The target was a GIY-YIG nuclease family protein from Clostridium. Its binding site was a mostly helical surface near the C-terminus, bordered by a short stretch of strand, where hydrophobic side chains lay among charged and polar ones. All structures and binding effects described here were computed rather than measured.

Target sequence: MGVYIIVNKTRSNDKELIIKIGCSKNIHNRFKQIKKSFIFNGIKDELEIMQVIRCNKYKIMEKHLHQIMHSKKLINKYGNEWFKTDEDFLNRALMRIDLNYYK

Starting binder, a 68-residue miniprotein: MPSDRDYLIAKEFALEYFRREGIEADASERRDFIRAAYQFVPGLRGTDEGSREEARAYLRELERRRAQ

Folding the sequences together gives this model.
């Protein structure tokens, strides 16, 4: 259980990351569901889990990350909770998360 | 929240570690090592070799743990 970050490898490059930030009790099953949704909608983009943050208060952590990433939110083209960012911005955002708080 | 300068100090130190060790890091490994190096930024702002060796030792231990 925890927060996951999925990268759309097809739409991303060295300068620009297209990512989804979500949470689940079972991240592996959630990732499979997301991949199936892409297939059902005819989207052949390659997806990869780039980060897993295991914690008990994962819904609260997800909310805080979405707030931090608000300025990078994509408007509705790839589904909910997708962001266009860069590696440095994402790294700085994750450094603001105190893991002890979310145990 | 890390300042831009302190973030860059941590990033440059982590990338130097990878170059020095011959490691081709992916994005996840870069993030972990930058976060780890950031803990040492007070000592990394200067040229004190002792502080740098302490930070390198910590990164080497992180590298070992990730390899397991």
């Amino acid at each position: 259980m925890g927060v996951y970050i999925i990268v759309n490898k097809t739409r991303s490059n060295d300068k620009e990351l297209i990512i989804k930030i979500g949470c689940s009790k079972n991240i592996h099953n959630r990732f499979k569901q997301i991949k199936k949704s892409f297939i059902f909608n005819g989207i052949k983009d390659e997806l990869e889990i780039m980060q897993v943050i295991r914690c008990n208060k994962y819904k609260i952590m997800e909310k805080h990350l979405h707030q931090i990433m608000h300025s990078k939110k994509l408007i509705n083209k790839y589904g909910n909770e997708w962001f266009k960012t860069d590696e440095d911005f994402l790294n700085r955002a994750l450094m603001r998360i105190d893991l002890n708080y979310y145990k | 929240m890390p300042s831009d300068r302190d973030y860059l100090i941590a990033k440059e130190f982590a990338l130097e570690y990878f170059r020095r060790e011959g490691i081709e890091a992916d994005a996840s490994e870069r993030r972990d090592f930058i976060r780890a190096a950031y803990q040492f930024v007070p000592g990394l702002r200067g040229t004190d070799e002792g502080s740098r060796e302490e930070a390198r030792a910590y990164l080497r231990e992180l590298e070992r743990r990730r390899a397991q």

In the binder's first helix, Asp4 and Lys11 formed salt bridges with target Arg92 and Asp88, respectively, and Tyr7 lay between them. In its second helix, Arg30 paired with target Glu87, Arg31 reached the target's strand, and Tyr38 rested against target Met95. Each mutant was built from, and compared with, the best design so far.

Introducing L8Q and E29A into the binder left predicted binding about as it was. Neither position made steady contact with the target before or after, and the starting design was retained.

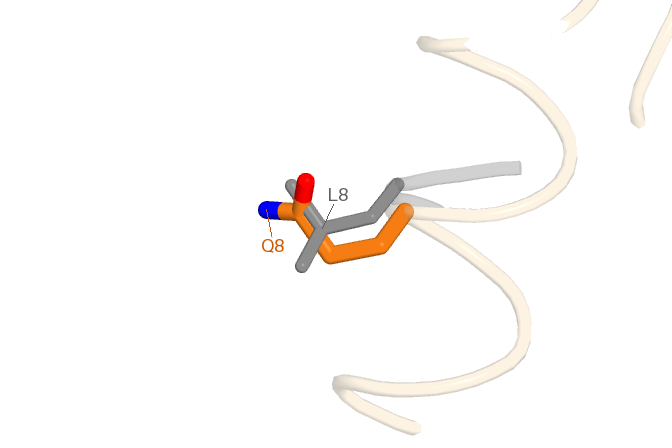
Binder mutation L8Q, with no target residue near enough to draw; close-ups show the old side chain in gray, the new one in orange and target residues in blue. Only one of the repeated predictions is pictured each time, with dashes for its possible hydrogen bonds; the text counts only contacts that most of the models share.

R30K with R35P was expected to weaken binding. Binder Arg30 had formed a salt bridge with target Glu87, while Arg35 had only grazed target Leu94 and Met95. The mutant could not be placed reliably on the target. Proline may have disturbed the second helix, or the shorter lysine may have paired less well. Both were discarded.

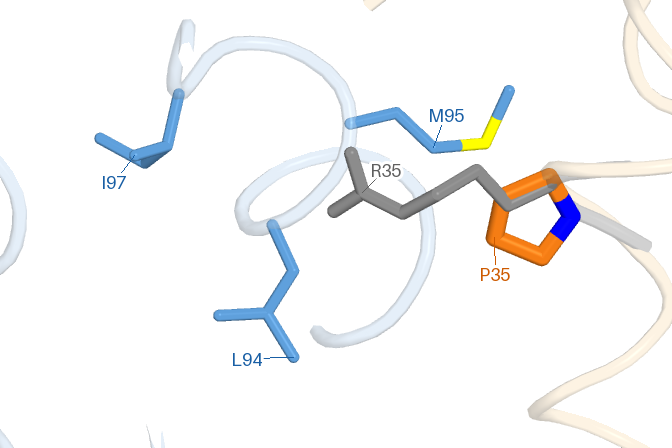
R35P, laid onto the earlier design's pose, near target Leu94, Met95 and Ile97.

As a result of R31F, predicted affinity increased greatly. The arginine had hydrogen-bonded to target Gln51 and the backbone of Met50, and leaned on Gln51 and Asn91. Phenylalanine gave up the strand contacts and settled against target Asn91, Leu94 and Met95. Covering this largely hydrophobic patch with an aromatic ring probably outweighed the lost hydrogen bonds. This mutant became the best design so far.

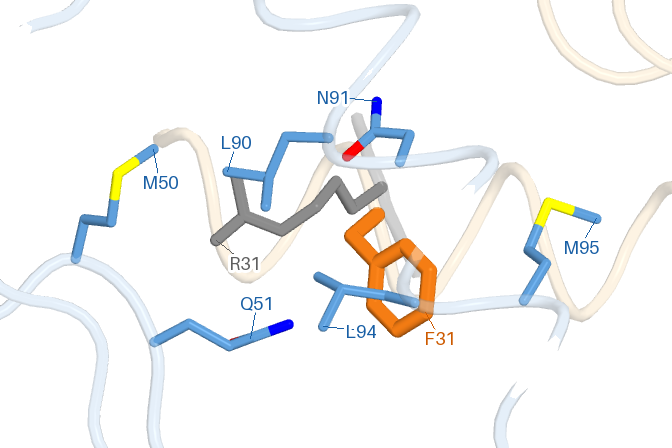
R31F among target Met50, Gln51, Asn91, Leu94 and Met95.

Modelled engagement of the target by the K11H mutant waned sharply. Binder Lys11 had lain against target Asp88 and formed a salt bridge with it, whereas histidine hardly reached it. Being shorter and mostly uncharged at neutral pH, histidine was presumably a poor partner for the carboxylate, and lysine stayed.

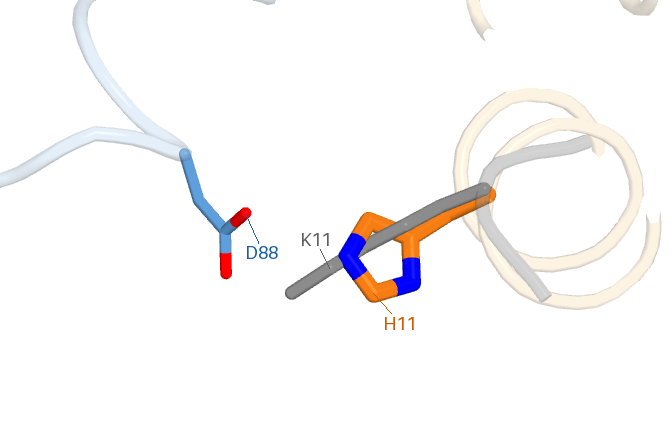
K11H beside target Asp88.

With K11E and R35K in the binder, the complex was predicted to be much less stable. No dependable pose emerged, and the pair was dropped. Glutamate would have put a negative charge opposite target Asp88, in place of the salt bridge. That seemed the likelier cause, since binder Arg35 had only brushed target Met95 and Leu99, but neither mutation was tested alone.

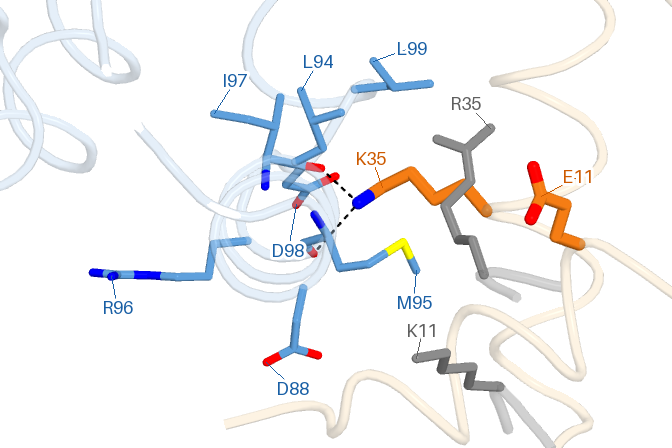
K11E and R35K with target residues including Asp88, Met95 and Leu99.

The predicted effect of Y7L was much weaker binding. Binder Tyr7 had hydrogen-bonded to target Asp88 and Asn91 while nestling against those residues, Arg92 and Met95. Leucine offered neither the hydroxyl nor the broad ring, which may explain why the mutant found no convincing placement. Tyrosine was kept.

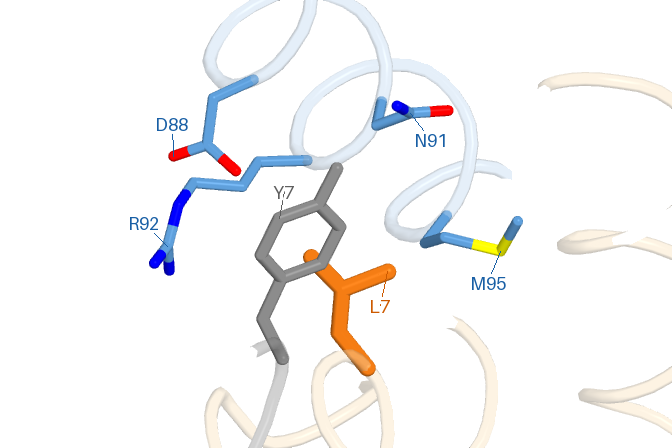
Y7L beside target Asp88, Asn91, Arg92 and Met95.

Y38R in the binder weakened predicted binding and was rejected. Tyrosine had rested on target Met95, which arginine only skimmed. Binder Ile34 gained contact with that methionine, while binder Pro2 lost it. An aromatic face probably suited the nonpolar, sulfur-containing side chain better than a charged group did.

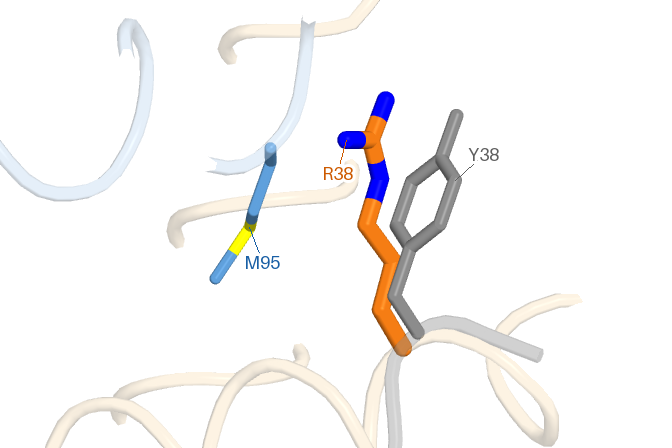
Y38R next to target Met95.

S3T was expected to leave binding essentially unchanged. Neither serine nor threonine held on to the target from this loop position. Elsewhere, binder Ser28 gained hydrogen bonds with target Met50 and Gln51, while binder Asp26 approached the like-charged target Glu48. These shifts may have offset each other, and the mutation was not adopted.

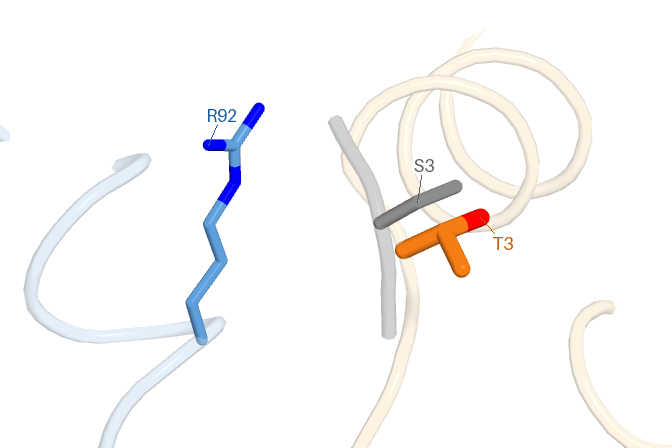
S3T near target Arg92.

With F31P, computed affinity decreased steeply. The ring that had covered target Asn91, Leu94 and Met95 was gone, and the binder's placement became uncertain. Proline also lacks the backbone amide hydrogen used in helical hydrogen bonding, so it may have strained the second helix as well. Phenylalanine remained.

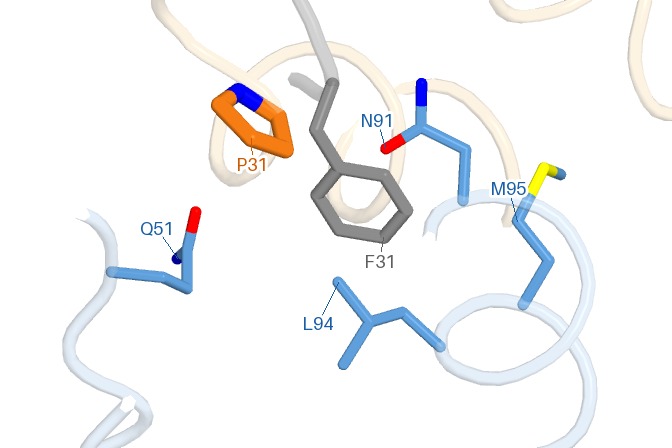
F31P with target Gln51, Asn91, Leu94 and Met95.

Predicted engagement by the mutant carrying D4T and S28P fell markedly. At binder position 4, the salt bridge to target Arg92 became a hydrogen bond, and at position 28, proline lost serine's hydrogen bond to target Gln51. Binder Met1 gained contacts with target Phe89 and Arg92, apparently without compensating. Either mutation could have been responsible, and neither was kept.

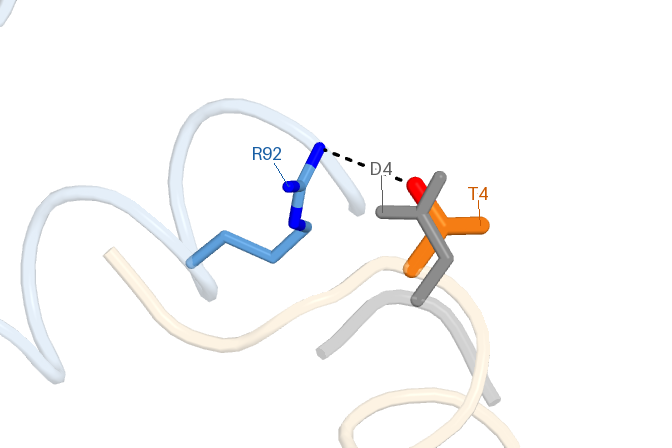
D4T beside target Arg92.

Once the binder acquired M1Y and I34Y, the modelled complex was less stable. Position 1 still leaned on target Arg96, and position 34 still made only glancing contact with target Asn91 and Met95. Binder Asp4 and Ala27 even gained packing against target Arg92 and Met50, respectively. The contacts did not explain the decline, and the pair was set aside.

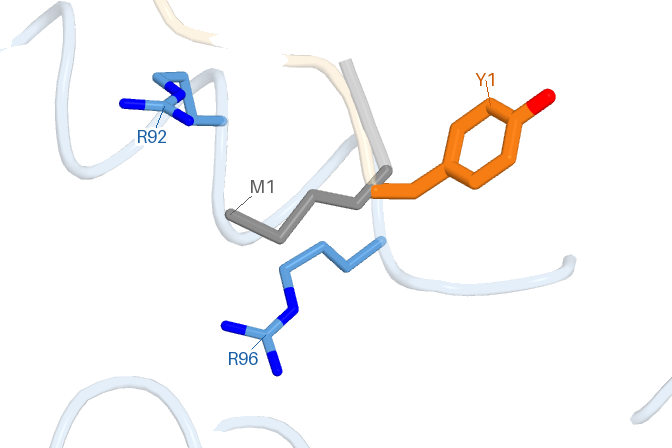
M1Y near target Arg92 and Arg96.

The predicted effect of I34R was that binding became far weaker. Isoleucine had only lightly touched target Asn91 and Met95, yet the arginine mutant had no trustworthy pose and was discarded. A long, charged side chain may have been hard to accommodate beside the hydrophobic patch, or may have upset the binder's own packing.

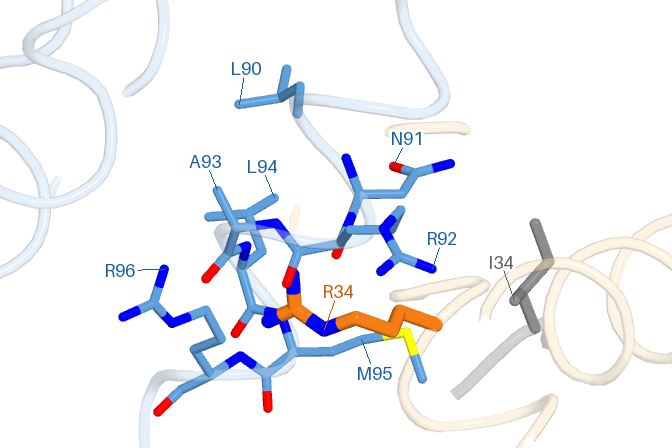
I34R, laid onto the earlier design's pose, near target Asn91, Leu94 and Met95.

F31V in the binder greatly weakened computed binding and was not retained. Valine touched target Gln51 instead of Asn91, Leu94 and Met95. Binder Lys11 also lost its packing against target Asp88, and binder Asp26 neared the like charge of target Glu48, although binder Pro2 and Ser28 gained contacts. Hydrophobicity alone seemed insufficient here, probably because valine was too short to span the patch.

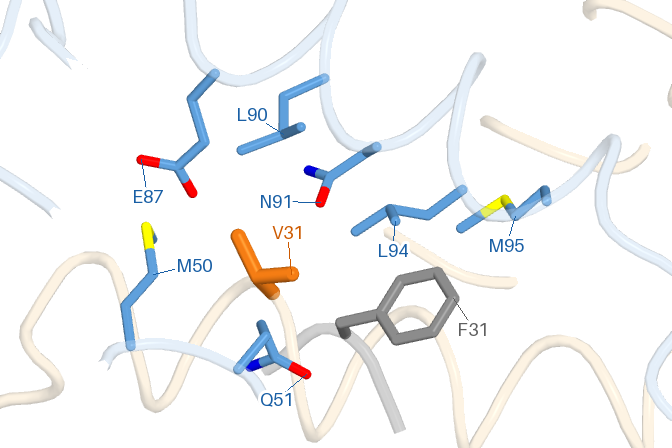
F31V among target Gln51, Asn91, Leu94 and Met95.

K11H combined with S28N was expected to weaken binding severely. Asparagine kept the hydrogen bond to target Gln51 and added one to the backbone of target Met50, but histidine again forfeited the salt bridge with target Asp88. Given the result for K11H alone, that loss was probably enough to explain the outcome. Neither mutation went forward.

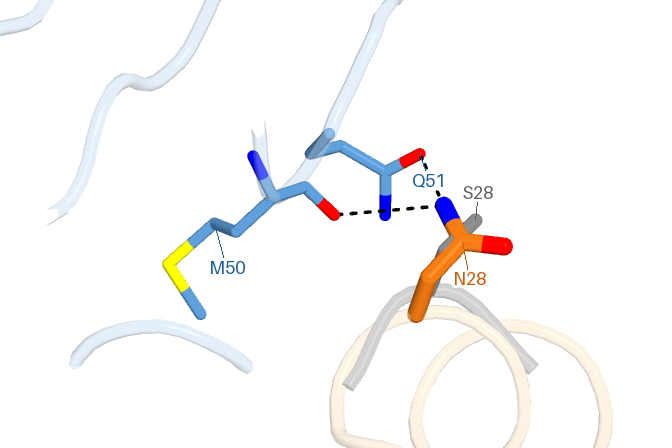
S28N beside target Met50 and Gln51.

As a result of S3D and D4E, predicted affinity increased. Binder Asp3 now brushed target Arg92, and Glu4 lay against that arginine in place of the earlier salt bridge. Binder Met1 also spread onto target Phe89, Arg92 and Ala93. Extra negative charge near the arginine or a closer fit of the N-terminus may have helped, though neither mutation could be credited separately. The pair joined R31F in the best design so far.

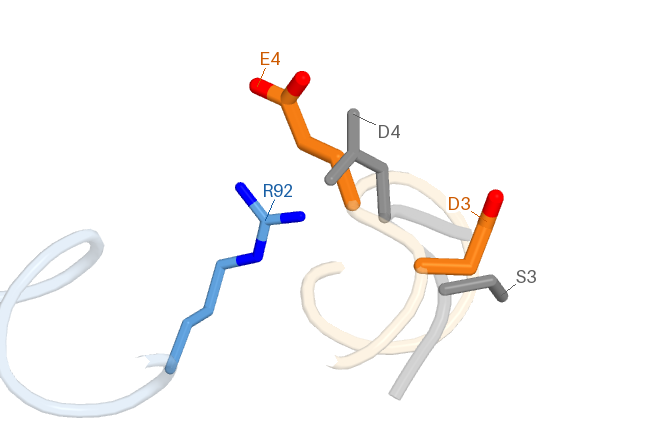
S3D and D4E around target Arg92.

Engagement of the target by the Y7R mutant was predicted to drop sharply. Tyrosine's hydrogen bonds to target Asp88 and Asn91, and its contacts with Arg92 and Met95, gave way to an unresolved pose. Arginine might in principle have paired with the aspartate, but it lacked the aromatic ring and would have brought positive charge near target Arg92. It was rejected.

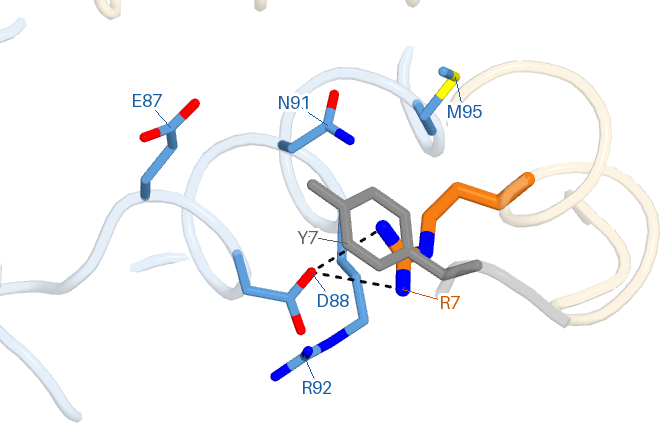
Y7R with target Glu87, Asp88, Asn91, Arg92 and Met95.

With M1D in the binder, the modelled complex was about as stable as before. Methionine had lain across target Phe89, Arg92, Ala93 and Arg96. Aspartate merely grazed Arg96, against which binder Pro2 now settled. Methionine stayed, but the result suggested that its contacts contributed little or were readily replaced.

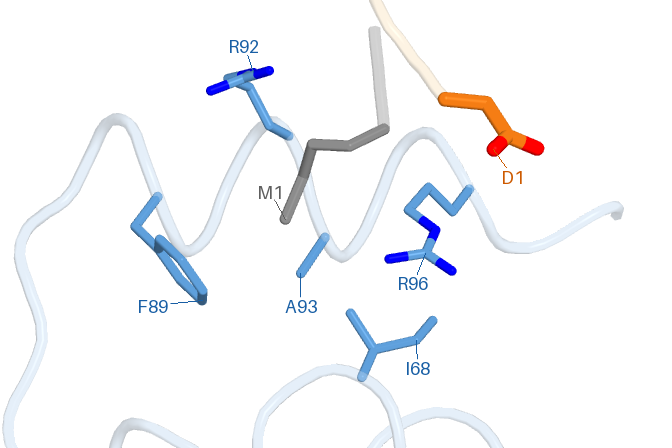
M1D near target Phe89, Arg92, Ala93 and Arg96.

F31V, now alongside binder Asp3 and Glu4, was again expected to give much weaker binding. Valine met target Met50, Gln51 and Glu87 rather than Asn91, Leu94 and Met95. Among other shifts, binder Glu4 gained a salt bridge with target Arg92, while binder Met1 lost most of its contacts. Leaving the hydrophobic patch again appeared costly, so phenylalanine was kept.

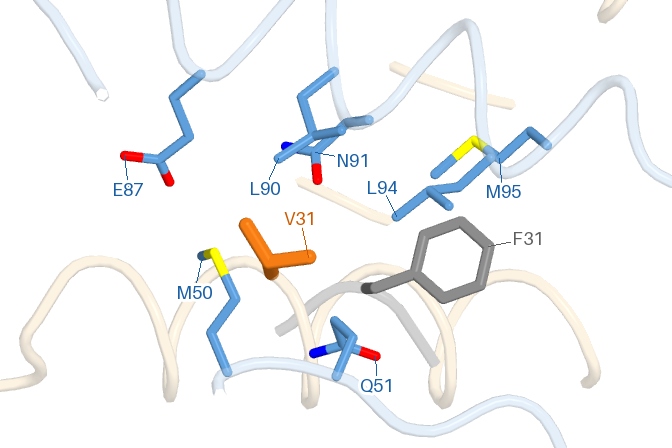
F31V with target Met50, Gln51, Glu87, Asn91, Leu94 and Met95.

Y7L, retried in the updated binder, greatly weakened predicted binding and was discarded. As before, no reliable pose survived the removal of tyrosine's contacts with target Asp88, Asn91, Arg92 and Met95. The more acidic N-terminus apparently could not make up for the missing ring and hydroxyl.

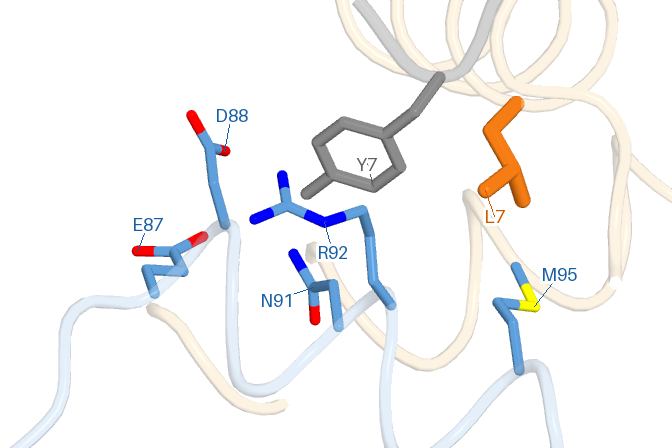
Y7L among target Glu87, Asp88, Asn91, Arg92 and Met95.

The best design overall carried S3D, D4E and R31F. It had a confidently modelled interface and was predicted to bind far better than the starting design.

Final sequence: MPDERDYLIAKEFALEYFRREGIEADASERFDFIRAAYQFVPGLRGTDEGSREEARAYLRELERRRAQ

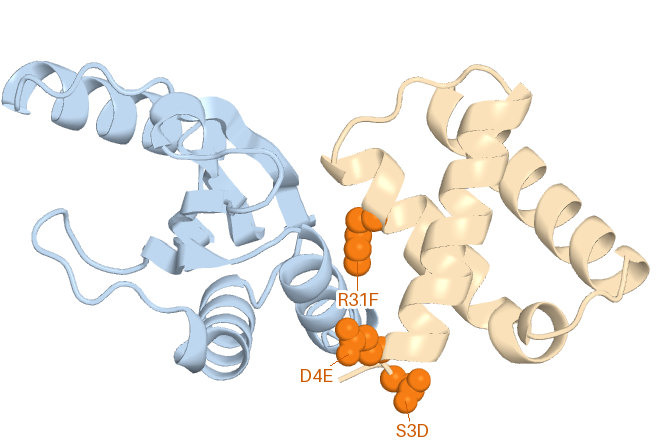
The final complex, with the target in pale blue, the binder in pale orange and the side chains that differ from the start as orange spheres.

Taken together, the predictions favored a binder that surrounded target Met95 with aromatic side chains. Position 31 called for a large hydrophobic ring, with phenylalanine also reaching target Asn91 and Leu94. Position 7 called for tyrosine, which combined packing with hydrogen bonds to target Asp88 and Asn91, and position 38 fared better with tyrosine than with arginine. Around this core, the predictions favored complementary charges: binder Lys11 opposite target Asp88, the Asp3 and Glu4 pair near target Arg92, and probably Arg30 opposite target Glu87, though that arginine was never changed alone.

Binder positions 1, 8 and 29 could accept some change without predicted gain. The changes to avoid were loss of the aromatic rings, loss of the positive charge at position 11, arginine at position 34, and proline in the second helix, which appeared only in mutants predicted to bind more weakly.